The target is an HPr-rel-A system PqqD family protein from Betaproteobacteria, and the sequence shown may be only one domain of it. The binder is a minibinder of 92 residues. Its first helix, its second helix, and a late strand with the loop after it are the parts changed here. Everything below, structures and outcomes alike, comes from computer prediction; nobody has measured whether any of these proteins bind.

Target sequence: MWHLTADTLVYAPASEEAAVIYNTASGDTHLVNALAAQVISLLGSTAASTDILLDRIADQYPAPPDPELLQVLESTLADLHRLDLITETSA

Starting design: MFKIILKLVEKVIDLMEELIKAIKNKSKKPPSILIKQYKYLKKIQKKLIKLSKKEQEIVMKMVKKAFPSFSLSLSENGILSIRRTQKVNVNQ

In silico complex, binder last:
Amino acid sequence: MWHLTADTLVYAPASEEAAVIYNTASGDTHLVNALAAQVISLLGSTAASTDILLDRIADQYPAPPDPELLQVLESTLADLHRLDLITETSA
Amino acid sequence: MFKIILKLVEKVIDLMEELIKAIKNKSKKPPSILIKQYKYLKKIQKKLIKLSKKEQEIVMKMVKKAFPSFSLSLSENGILSIRRTQKVNVNQ
């Protein structure tokens, strides 16, 4: 289960393939890609496992997901965790 | 490397302006640290935009010494981060 570490403020324009995220607890600011912004948005509603995140992200595309999507998602989650934006619990 | 960072700084500045605008449009006050980071990035951009590549390297070293409260880092996946280098109270 992945959780947001703290509340974030997100601006993610559809025209840009990029987003800015402000972590209200740490005061850090991050420029991220669209995938990372989707992860943060999904976790803002409820905690989710990697598999649930993969399913939710894949559903937003009309074509079958790229086979590499899981690998990219896991790498993105690792970056977000390293940046103290998300944390993992065993629950 | 510095050309990539300058382009990313320009994009961060643009998106931070829109985030600040969106917060104000919801009748909320933008966080003061966000405003400070925006001003910090604007100062870096102004100092770098008119310099040669060699001068930009020198300025970035000076910026790291002059503004120790923030650090700028780029991850393997291209995430550019402005982080506070040290928190005053770790137990808050």
């Amino acid at each position: 289960m992945w959780h947001l570490t703290a509340d974030t403020l997100v601006y993610a324009p559809a025209s840009e393939e990029a987003a800015v995220i402000y972590n209200t607890a740490s005061g850090d600011t991050h420029l991220v890609n669209a995938l990372a912004a989707q992860v943060i948005s999904l976790l803002g509603s409820t905690a989710a496992s990697t598999d649930i995140l993969l399913d939710r992200i894949a559903d937003q595309y009309p074509a079958p997901p790229d086979p590499e999507l899981l690998q990219v998602l896991e790498s993105t989650l690792a970056d977000l965790h390293r940046l103290d934006l998300i944390t993992e619990t065993s629950a | 490397m510095f050309k990539i960072i300058l382009k990313l700084v320009e994009k961060v500045i643009d998106l931070m302006e829109e985030l600040i605008k969106a917060i104000k449009n919801k009748s909320k006050k933008p966080p003061s640290i966000l405003i400070k980071q925006y001003k910090y990035l604007k100062k870096i951009q102004k100092k770098l935009i008119k310099l040669s590549k060699k001068e930009q390297e020198i300025v970035m070293k000076m910026v790291k010494k002059a503004f120790p409260s923030f650090s700028l880092s780029l991850s393997e996946n291209g995430i550019l981060s402005i982080r506070r280098t040290q928190k005053v109270n770790v137990n808050q």

The starting design has no settled seat on the target. The model cannot place it with confidence, so none of its residues can be assigned a dependable contact. It is the first working design, and each step below is compared with the working design of the moment.

## Step 1: positions 37 and 79

This step puts asparagine in place of Gln37, on the second helix, and proline in place of Ile79, on the late strand. The pair is predicted to weaken binding, so the starting design stays.

Neither version has a reliable placement, so there are no contacts to compare. Proline often disrupts strands, which may contribute, but the two substitutions were not separated.

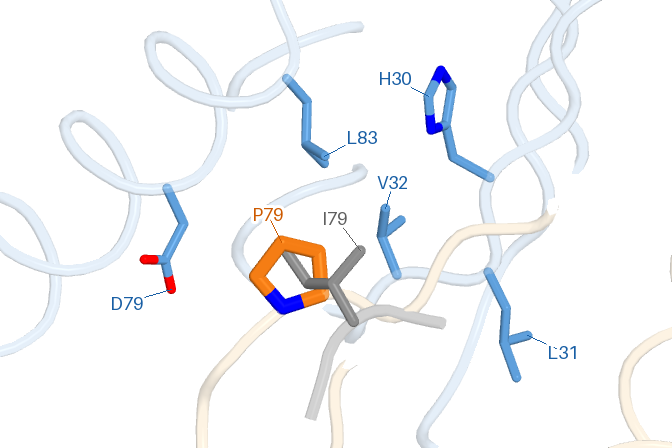
Proline in place of Ile79, near the target's His30, Leu31, Val32, Asp79 and Leu83 (old side chain gray, new one orange, target residues blue). Here and below, any dashes link polar atoms that lie close in one sampled model; some don't hold up in repeat predictions, and the text doesn't count them.

## Step 2: position 38

Phenylalanine in place of Tyr38, on the second helix, is the only substitution. It is predicted to strengthen binding by a large margin and becomes part of the working design.

The complex now has a confident placement. Phe38 sits among the target's Tyr11, Pro13, Glu16, Ala18, Ala19, Val20 and Leu31, a mostly nonpolar setting. The two side chains differ only by tyrosine's hydroxyl, so a likely reason is that this polar group is costly to bury here.

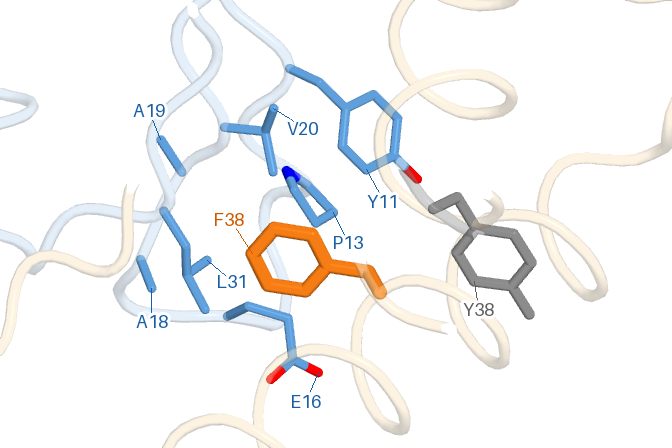
Phenylalanine in place of Tyr38, surrounded by the target's Tyr11, Pro13, Glu16, Ala18, Ala19, Val20 and Leu31.

## Step 3: positions 19 and 81

Alanine replaces Leu19, on the first helix, and proline replaces Ser81, on the late strand. Together they are predicted to be strongly deleterious, and the working design is unchanged.

Before the step, Leu19 rests against the target's Tyr11, while Ser81 touches the target's His30 and hydrogen-bonds with it. Afterward the confident placement is gone. Alanine is smaller than leucine, and proline cannot replace serine's polar side chain, so both may contribute; the step cannot say which matters more.

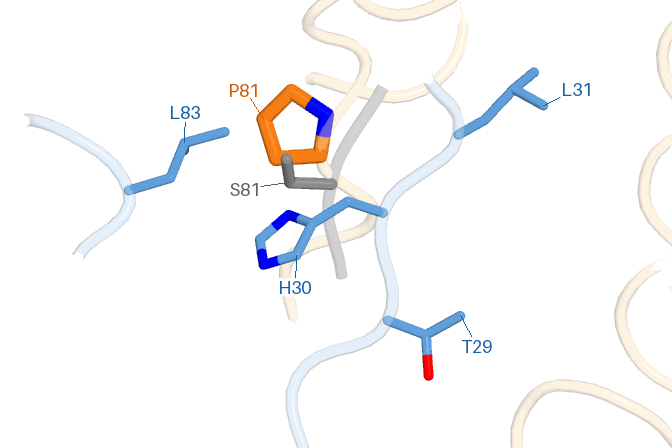
Proline in place of Ser81, beside the target's Thr29, His30, Leu31 and Leu83.

## Step 4: position 24

Glycine takes the place of Lys24, on the first helix. This single substitution is predicted to weaken binding greatly, and it is not kept.

Lys24 lies against the target's Tyr22; Gly24 has no lasting contact. The whole binder also shifts. Leu8, Lys11 and Val12 move onto the target's Leu31, while Met16 leaves His30 and Ile20 leaves Tyr22 and Thr29. Glycine has no side chain with which to replace lysine's contact, and that loss may help unseat the first helix.

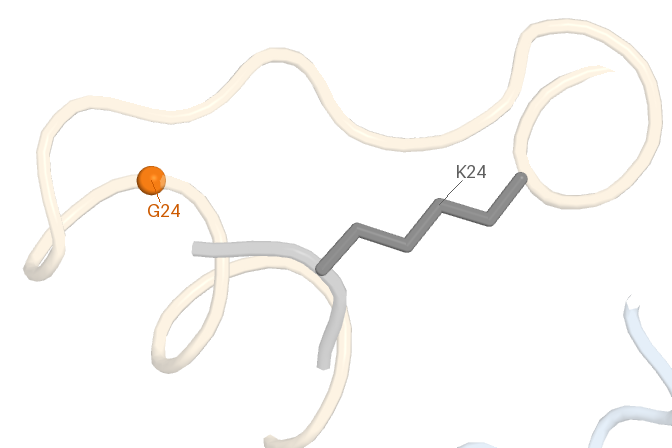
Glycine in place of Lys24 on the first helix, with no target residue close enough to be drawn.

## Step 5: positions 79, 84 and 87

Three substitutions arrive together: tyrosine in place of Ile79 and proline in place of Arg84, both on the late strand, and valine in place of Lys87, in the loop beyond. The set is predicted to be beneficial, and all three join the working design.

Ile79 touches the target's Val32 and Leu83. Tyr79 keeps both, adds Asn33, Ala36 and Asp79, and hydrogen-bonds with Asn33. Pro84 still rests on the target's Gly27 but gives up the backbone hydrogen bond that Arg84 made to Asp28. Val87 only grazes Ala25 and Ser26, where Lys87 had no lasting contact. On the first helix, Leu19 moves from the target's Tyr11 to its Tyr22. Tyrosine's larger, partly polar side chain plausibly suits this mixed surface, though the gain belongs to the set.

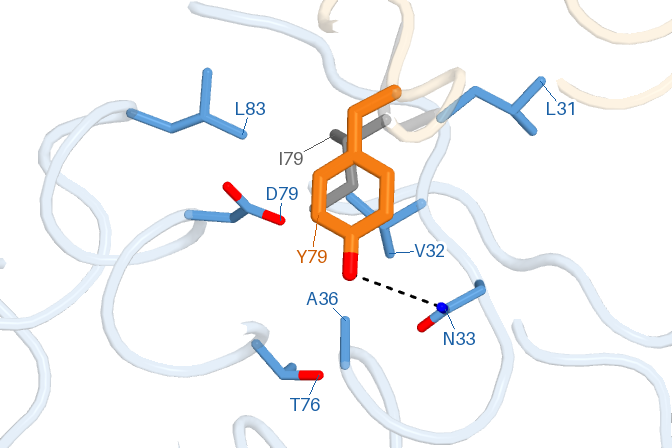
Tyrosine in place of Ile79, near the target's Leu31, Val32, Asn33, Ala36, Thr76, Asp79 and Leu83.

## Step 6: positions 45 and 79

Arginine replaces Gln45, on the second helix, and glutamate replaces Tyr79, on the late strand. The pair is predicted to be strongly deleterious and is set aside.

Gln45 lies on the target's Leu31, and Tyr79 has the broad set of contacts gained in the previous step. With both changed, the model no longer finds a confident placement. Glutamate would bring a negative charge close to the target's Asp79, so repulsion is a reasonable suspicion, but the part played by Arg45 is unknown.

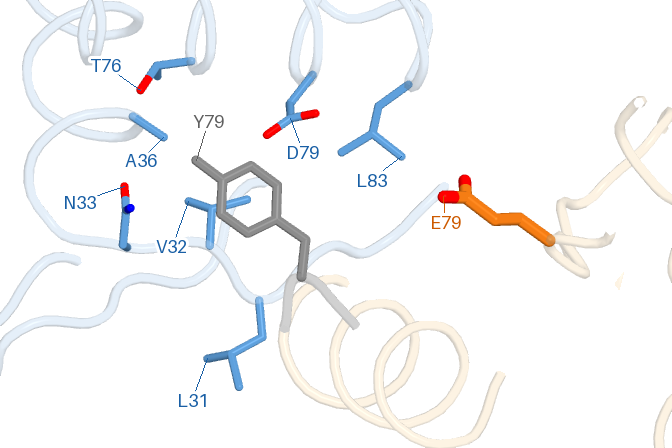
Glutamate in place of Tyr79, near the target's Leu31, Val32, Asn33, Ala36, Thr76, Asp79 and Leu83.

## Step 7: positions 37 and 87

Methionine goes in for Gln37, on the second helix, and lysine for Val87, in the loop, restoring the residue the starting design had there. This pair is predicted to strengthen binding, and both substitutions are carried forward.

Gln37 makes only marginal contact with the target's Val20 and Thr29, whereas Met37 settles firmly against Thr29. Lys87 now rests on Ser26. Nearby, Val88 gains a backbone-to-backbone hydrogen bond with the target's Gly27, and Asn89 reaches Ala25. Methionine is less polar than glutamine, which may suit a position lying flat against the target, but the benefit cannot be divided between the two.

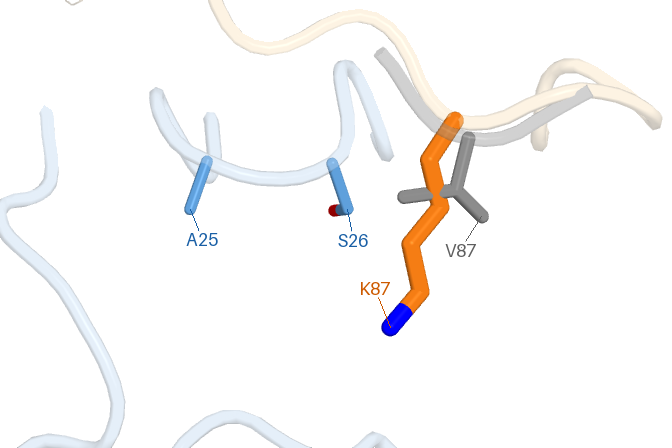
Lysine in place of Val87, beside the target's Ala25 and Ser26.

## Step 8: positions 38 and 42

Glycine replaces Phe38 and valine replaces Lys42, both on the second helix. The combination is predicted to be deleterious, and the working design stands.

Phe38's seven target neighbors shrink to a marginal touch on Val20. Val42 still lies on the target's Leu31, as Lys42 did, while Met16 loses Thr29. The emptied space at position 38 is the likelier cause, because glycine has no side chain to fill it.

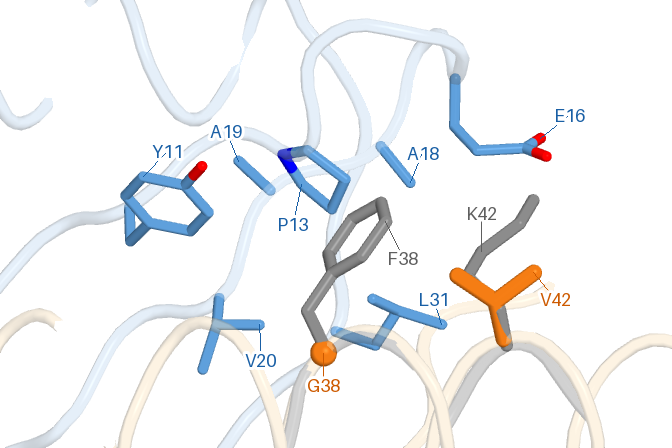
Glycine in place of Phe38 and valine in place of Lys42, near the target's Tyr11, Pro13, Glu16, Ala18, Ala19, Val20 and Leu31.

## Step 9: positions 37, 81 and 83

Phenylalanine replaces Met37 on the second helix, while lysine replaces Ser81 and methionine replaces Arg83 on the late strand. The trio is predicted to weaken binding by a wide margin, and none of it is kept.

Phe37 touches the target's Val20 as well as Thr29. Ser81's hydrogen bond with His30 disappears, though Lys81 still touches that residue. Arg83's salt bridge with the target's Asp28 is also lost, but Lys81 and Lys87 each form one with the same aspartate. Charge pairing is therefore replaced rather than missing, and the contacts do not fully explain so large a drop. The lost hydrogen bond to His30 may be part of it.

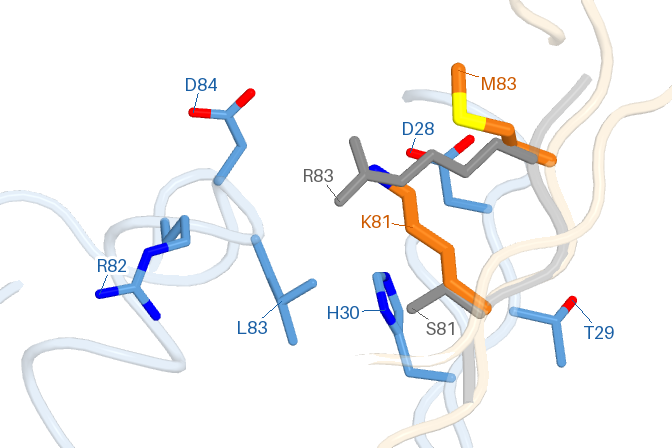
Lysine in place of Ser81 and methionine in place of Arg83, near the target's Asp28, Thr29, His30, Arg82, Leu83 and Asp84.

## Step 10: positions 19 and 38

Aspartate in place of Leu19, on the first helix, is combined with valine in place of Phe38, on the second. Binding is predicted to weaken greatly, and the working design remains.

Leu19's contact with the target's Tyr22 has no lasting successor in Asp19. Val38 keeps Tyr11, Pro13 and Val20 but loses Glu16, Ala18, Ala19 and Leu31. A new salt bridge between Lys42 and the target's Glu16 does not rescue the design. Valine is smaller than phenylalanine, and aspartate puts a charge where a nonpolar side chain had been; either could contribute.

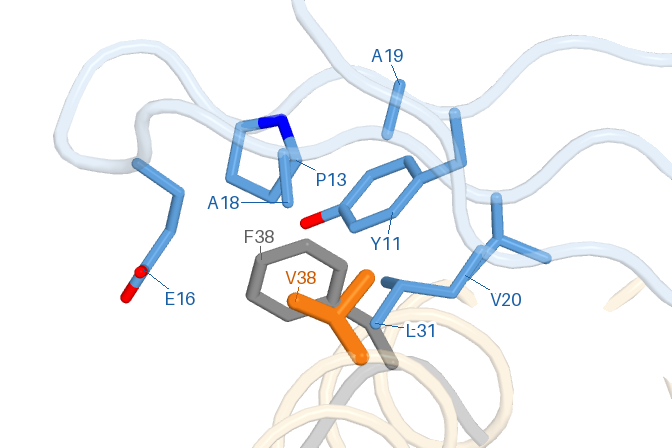
Valine in place of Phe38, among the target's Tyr11, Pro13, Glu16, Ala18, Ala19, Val20 and Leu31.

## Step 11: positions 35, 41 and 87

Histidine replaces Ile35 and isoleucine replaces Leu41, both on the second helix, and isoleucine replaces Lys87 in the loop. The set is predicted to be deleterious, so it is dropped.

His35 keeps Ile35's contact with the target's Tyr11 and adds a hydrogen bond. Ile41 holds on to Leu31 but loses Val20, and Ile87 only skims Ala25 and Ser26. Leu34, Lys42 and Tyr79 each lose a contact too. Leucine and isoleucine are equally nonpolar, so shape may matter at position 41, but the three substitutions are not separated.

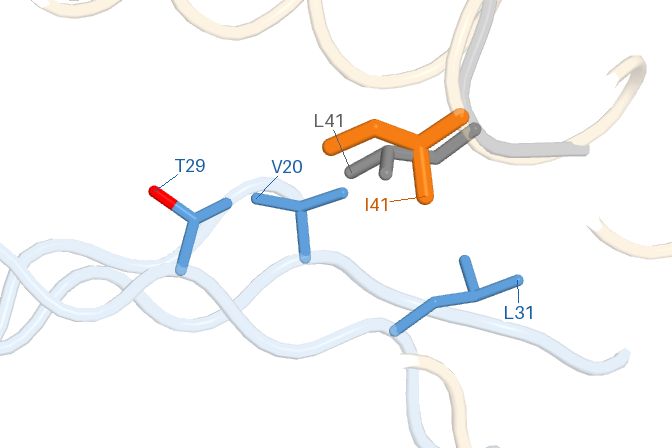
Isoleucine in place of Leu41, near the target's Val20, Thr29 and Leu31.

## Step 12: position 19

Tyrosine stands in for Leu19, on the first helix, with nothing else altered. It is predicted to be strongly deleterious, and leucine stays.

Tyr19 actually touches more of the target, adding Leu9 to Tyr22. Its neighbors pay for it: Ile23 trades Leu9 for Thr24, Met37 loses Thr29, and Val88 loses its backbone hydrogen bond with Gly27. The larger side chain probably crowds the surrounding fit.

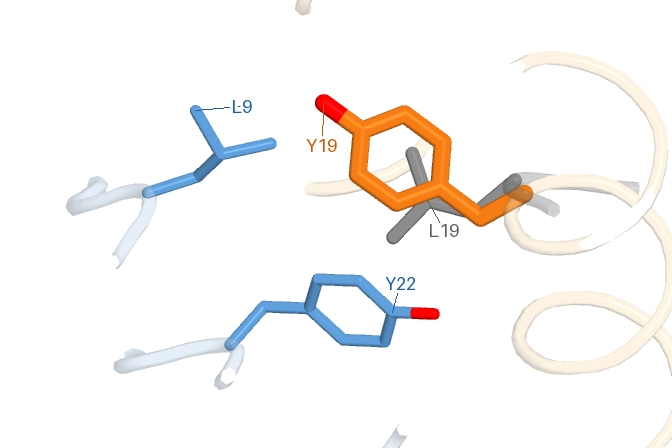
Tyrosine in place of Leu19, beside the target's Leu9 and Tyr22.

## Step 13: positions 81, 83 and 88

Tyrosine replaces both Ser81 and Arg83 on the late strand, and glutamine replaces Val88 in the loop. Together they are predicted to weaken binding severely, and the working design is kept.

Tyr81 touches the target's His30 and Leu83 but lacks serine's hydrogen bond. Tyr83 still lies on Asp28, without arginine's salt bridge. Gln88 loses the backbone hydrogen bonds that Val88 shared with Ser26 and Gly27. The loss of a positive charge opposite Asp28 is one plausible cost among several.

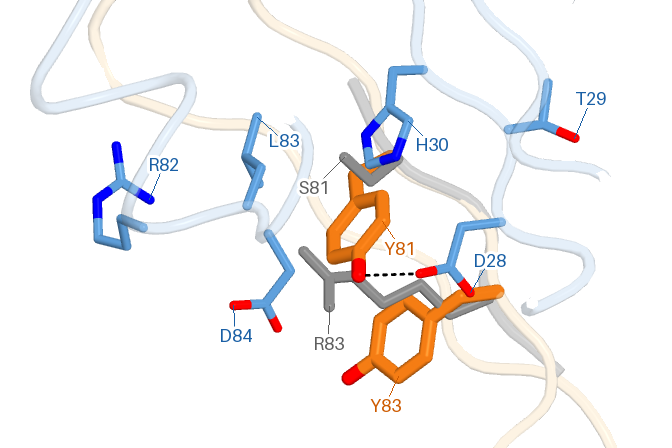
Tyrosine in place of Ser81 and of Arg83, near the target's Asp28, Thr29, His30, Arg82, Leu83 and Asp84.

## Step 14: position 84

Arginine returns in place of Pro84, on the late strand, as the sole substitution. It is predicted to be deleterious, and proline remains.

Arg84 keeps the contact with the target's Gly27 and regains a backbone hydrogen bond to Asp28, while the side chain of the binder's Arg83 forms a hydrogen bond to the backbone of the target's Leu83. Against these gains, Val88 loses its backbone hydrogen bond with Gly27, and Asn89 leaves Ala25. The weaker hold of the loop may outweigh what the strand gains, though the contacts alone do not settle it.

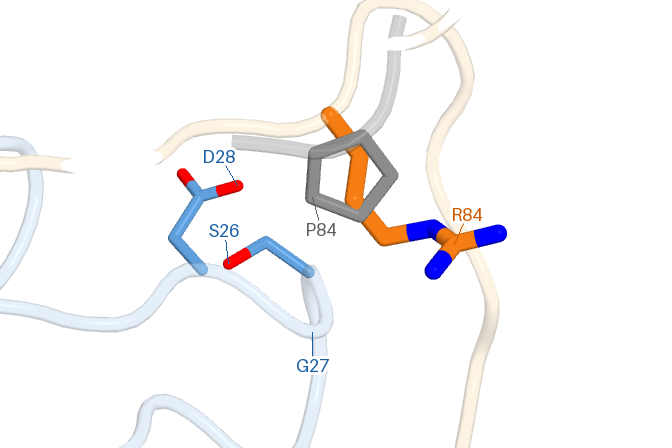
Arginine in place of Pro84, near the target's Ser26, Gly27 and Asp28.

## Step 15: position 20

Valine replaces Ile20, on the first helix. The substitution is predicted to be neutral, and the working design keeps isoleucine.

Both side chains make only a marginal contact with the target's Tyr22. They are also alike, nonpolar and close in size, so little is probably at stake here.

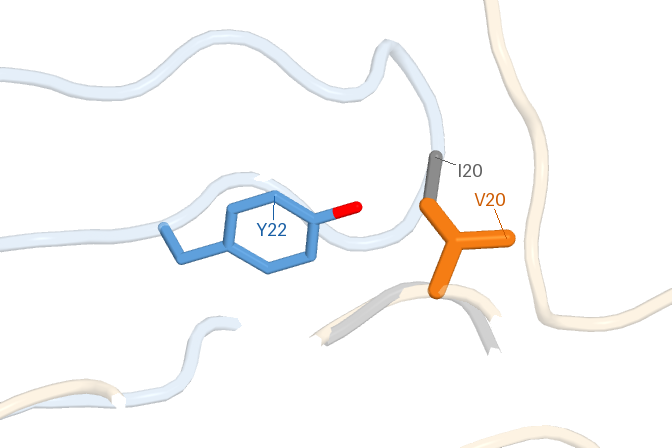
Valine in place of Ile20, beside the target's Tyr22.

## Step 16: positions 19, 80 and 84

Alanine replaces Leu19 on the first helix, while phenylalanine replaces Leu80 and valine replaces Pro84 on the late strand. The trio is predicted to be strongly deleterious and is not adopted.

Ala19 still touches the target's Tyr22. Phe80 keeps the backbone pairing with Leu31 and adds side-chain contact, and Val84 gains a backbone hydrogen bond to Asp28. However, Met37 loses Thr29, and Val88 loses its backbone hydrogen bonds with Ser26 and Gly27. The local contacts mostly improve, so they do not explain the result; the loosened loop may.

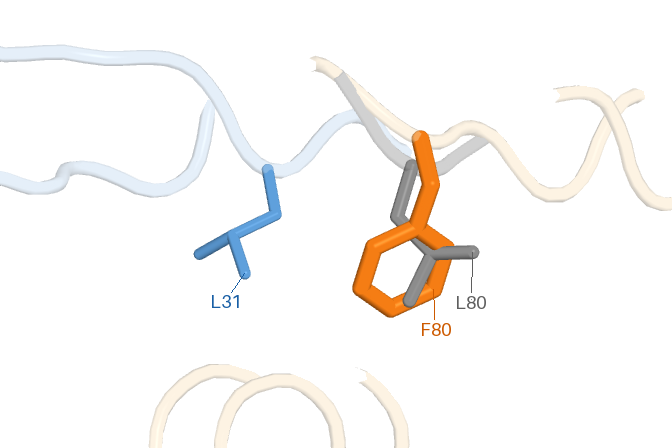
Phenylalanine in place of Leu80, beside the target's Leu31.

## The design that stands

The best design is the one reached in step 7. It differs from the start by Met37, Phe38, Tyr79 and Pro84, and its predicted binding is far stronger.

Final design: MFKIILKLVEKVIDLMEELIKAIKNKSKKPPSILIKMFKYLKKIQKKLIKLSKKEQEIVMKMVKKAFPSFSLSLSENGYLSIRPTQKVNVNQ

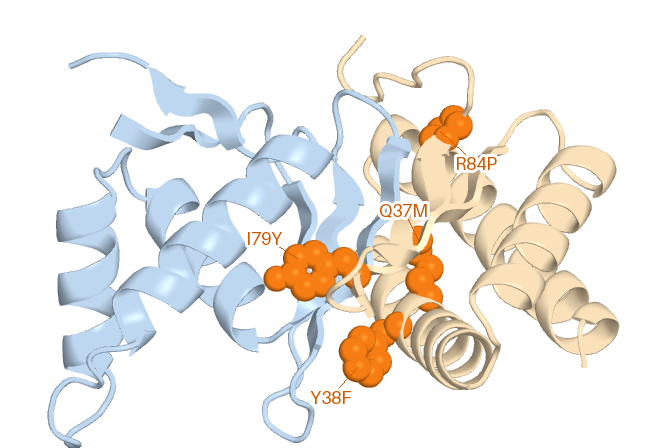
The whole final complex, with the target pale blue, the binder pale orange, and the side chains that differ from the start shown as orange spheres.

## What this target wants from a binder

The predictions favor a nonpolar second helix centered on Phe38. Its neighbors are the target's Tyr11, Pro13, Glu16, Ala18, Ala19, Val20 and Leu31. Tyrosine is clearly disfavored there, since it was compared alone; glycine and valine also fare worse, but in company. Leu34, Ile35 and Leu41 extend this nonpolar face, and Met37 covers Thr29.

On the first helix, the predictions favor leucine at position 19, against the target's Tyr22. Tyrosine alone is too much there, and sets containing alanine or aspartate also do poorly. Position 20 tolerates isoleucine or valine.

The late strand needs more varied chemistry. Tyr79 suits the patch around Asn33 and Ala36, while a negative charge near the target's Asp79 looks unwise. Ser81 hydrogen-bonds with His30, and Arg83 pairs with Asp28; every set that replaced either did much worse, though neither was tested alone. Pro84 is favored over arginine in a direct comparison. After the strand, the loop should stay close to Thr24 through Gly27, where backbone hydrogen bonds do much of the holding. The broad caution is that a substitution can add contacts of its own and still be predicted to weaken binding when its neighbors lose theirs.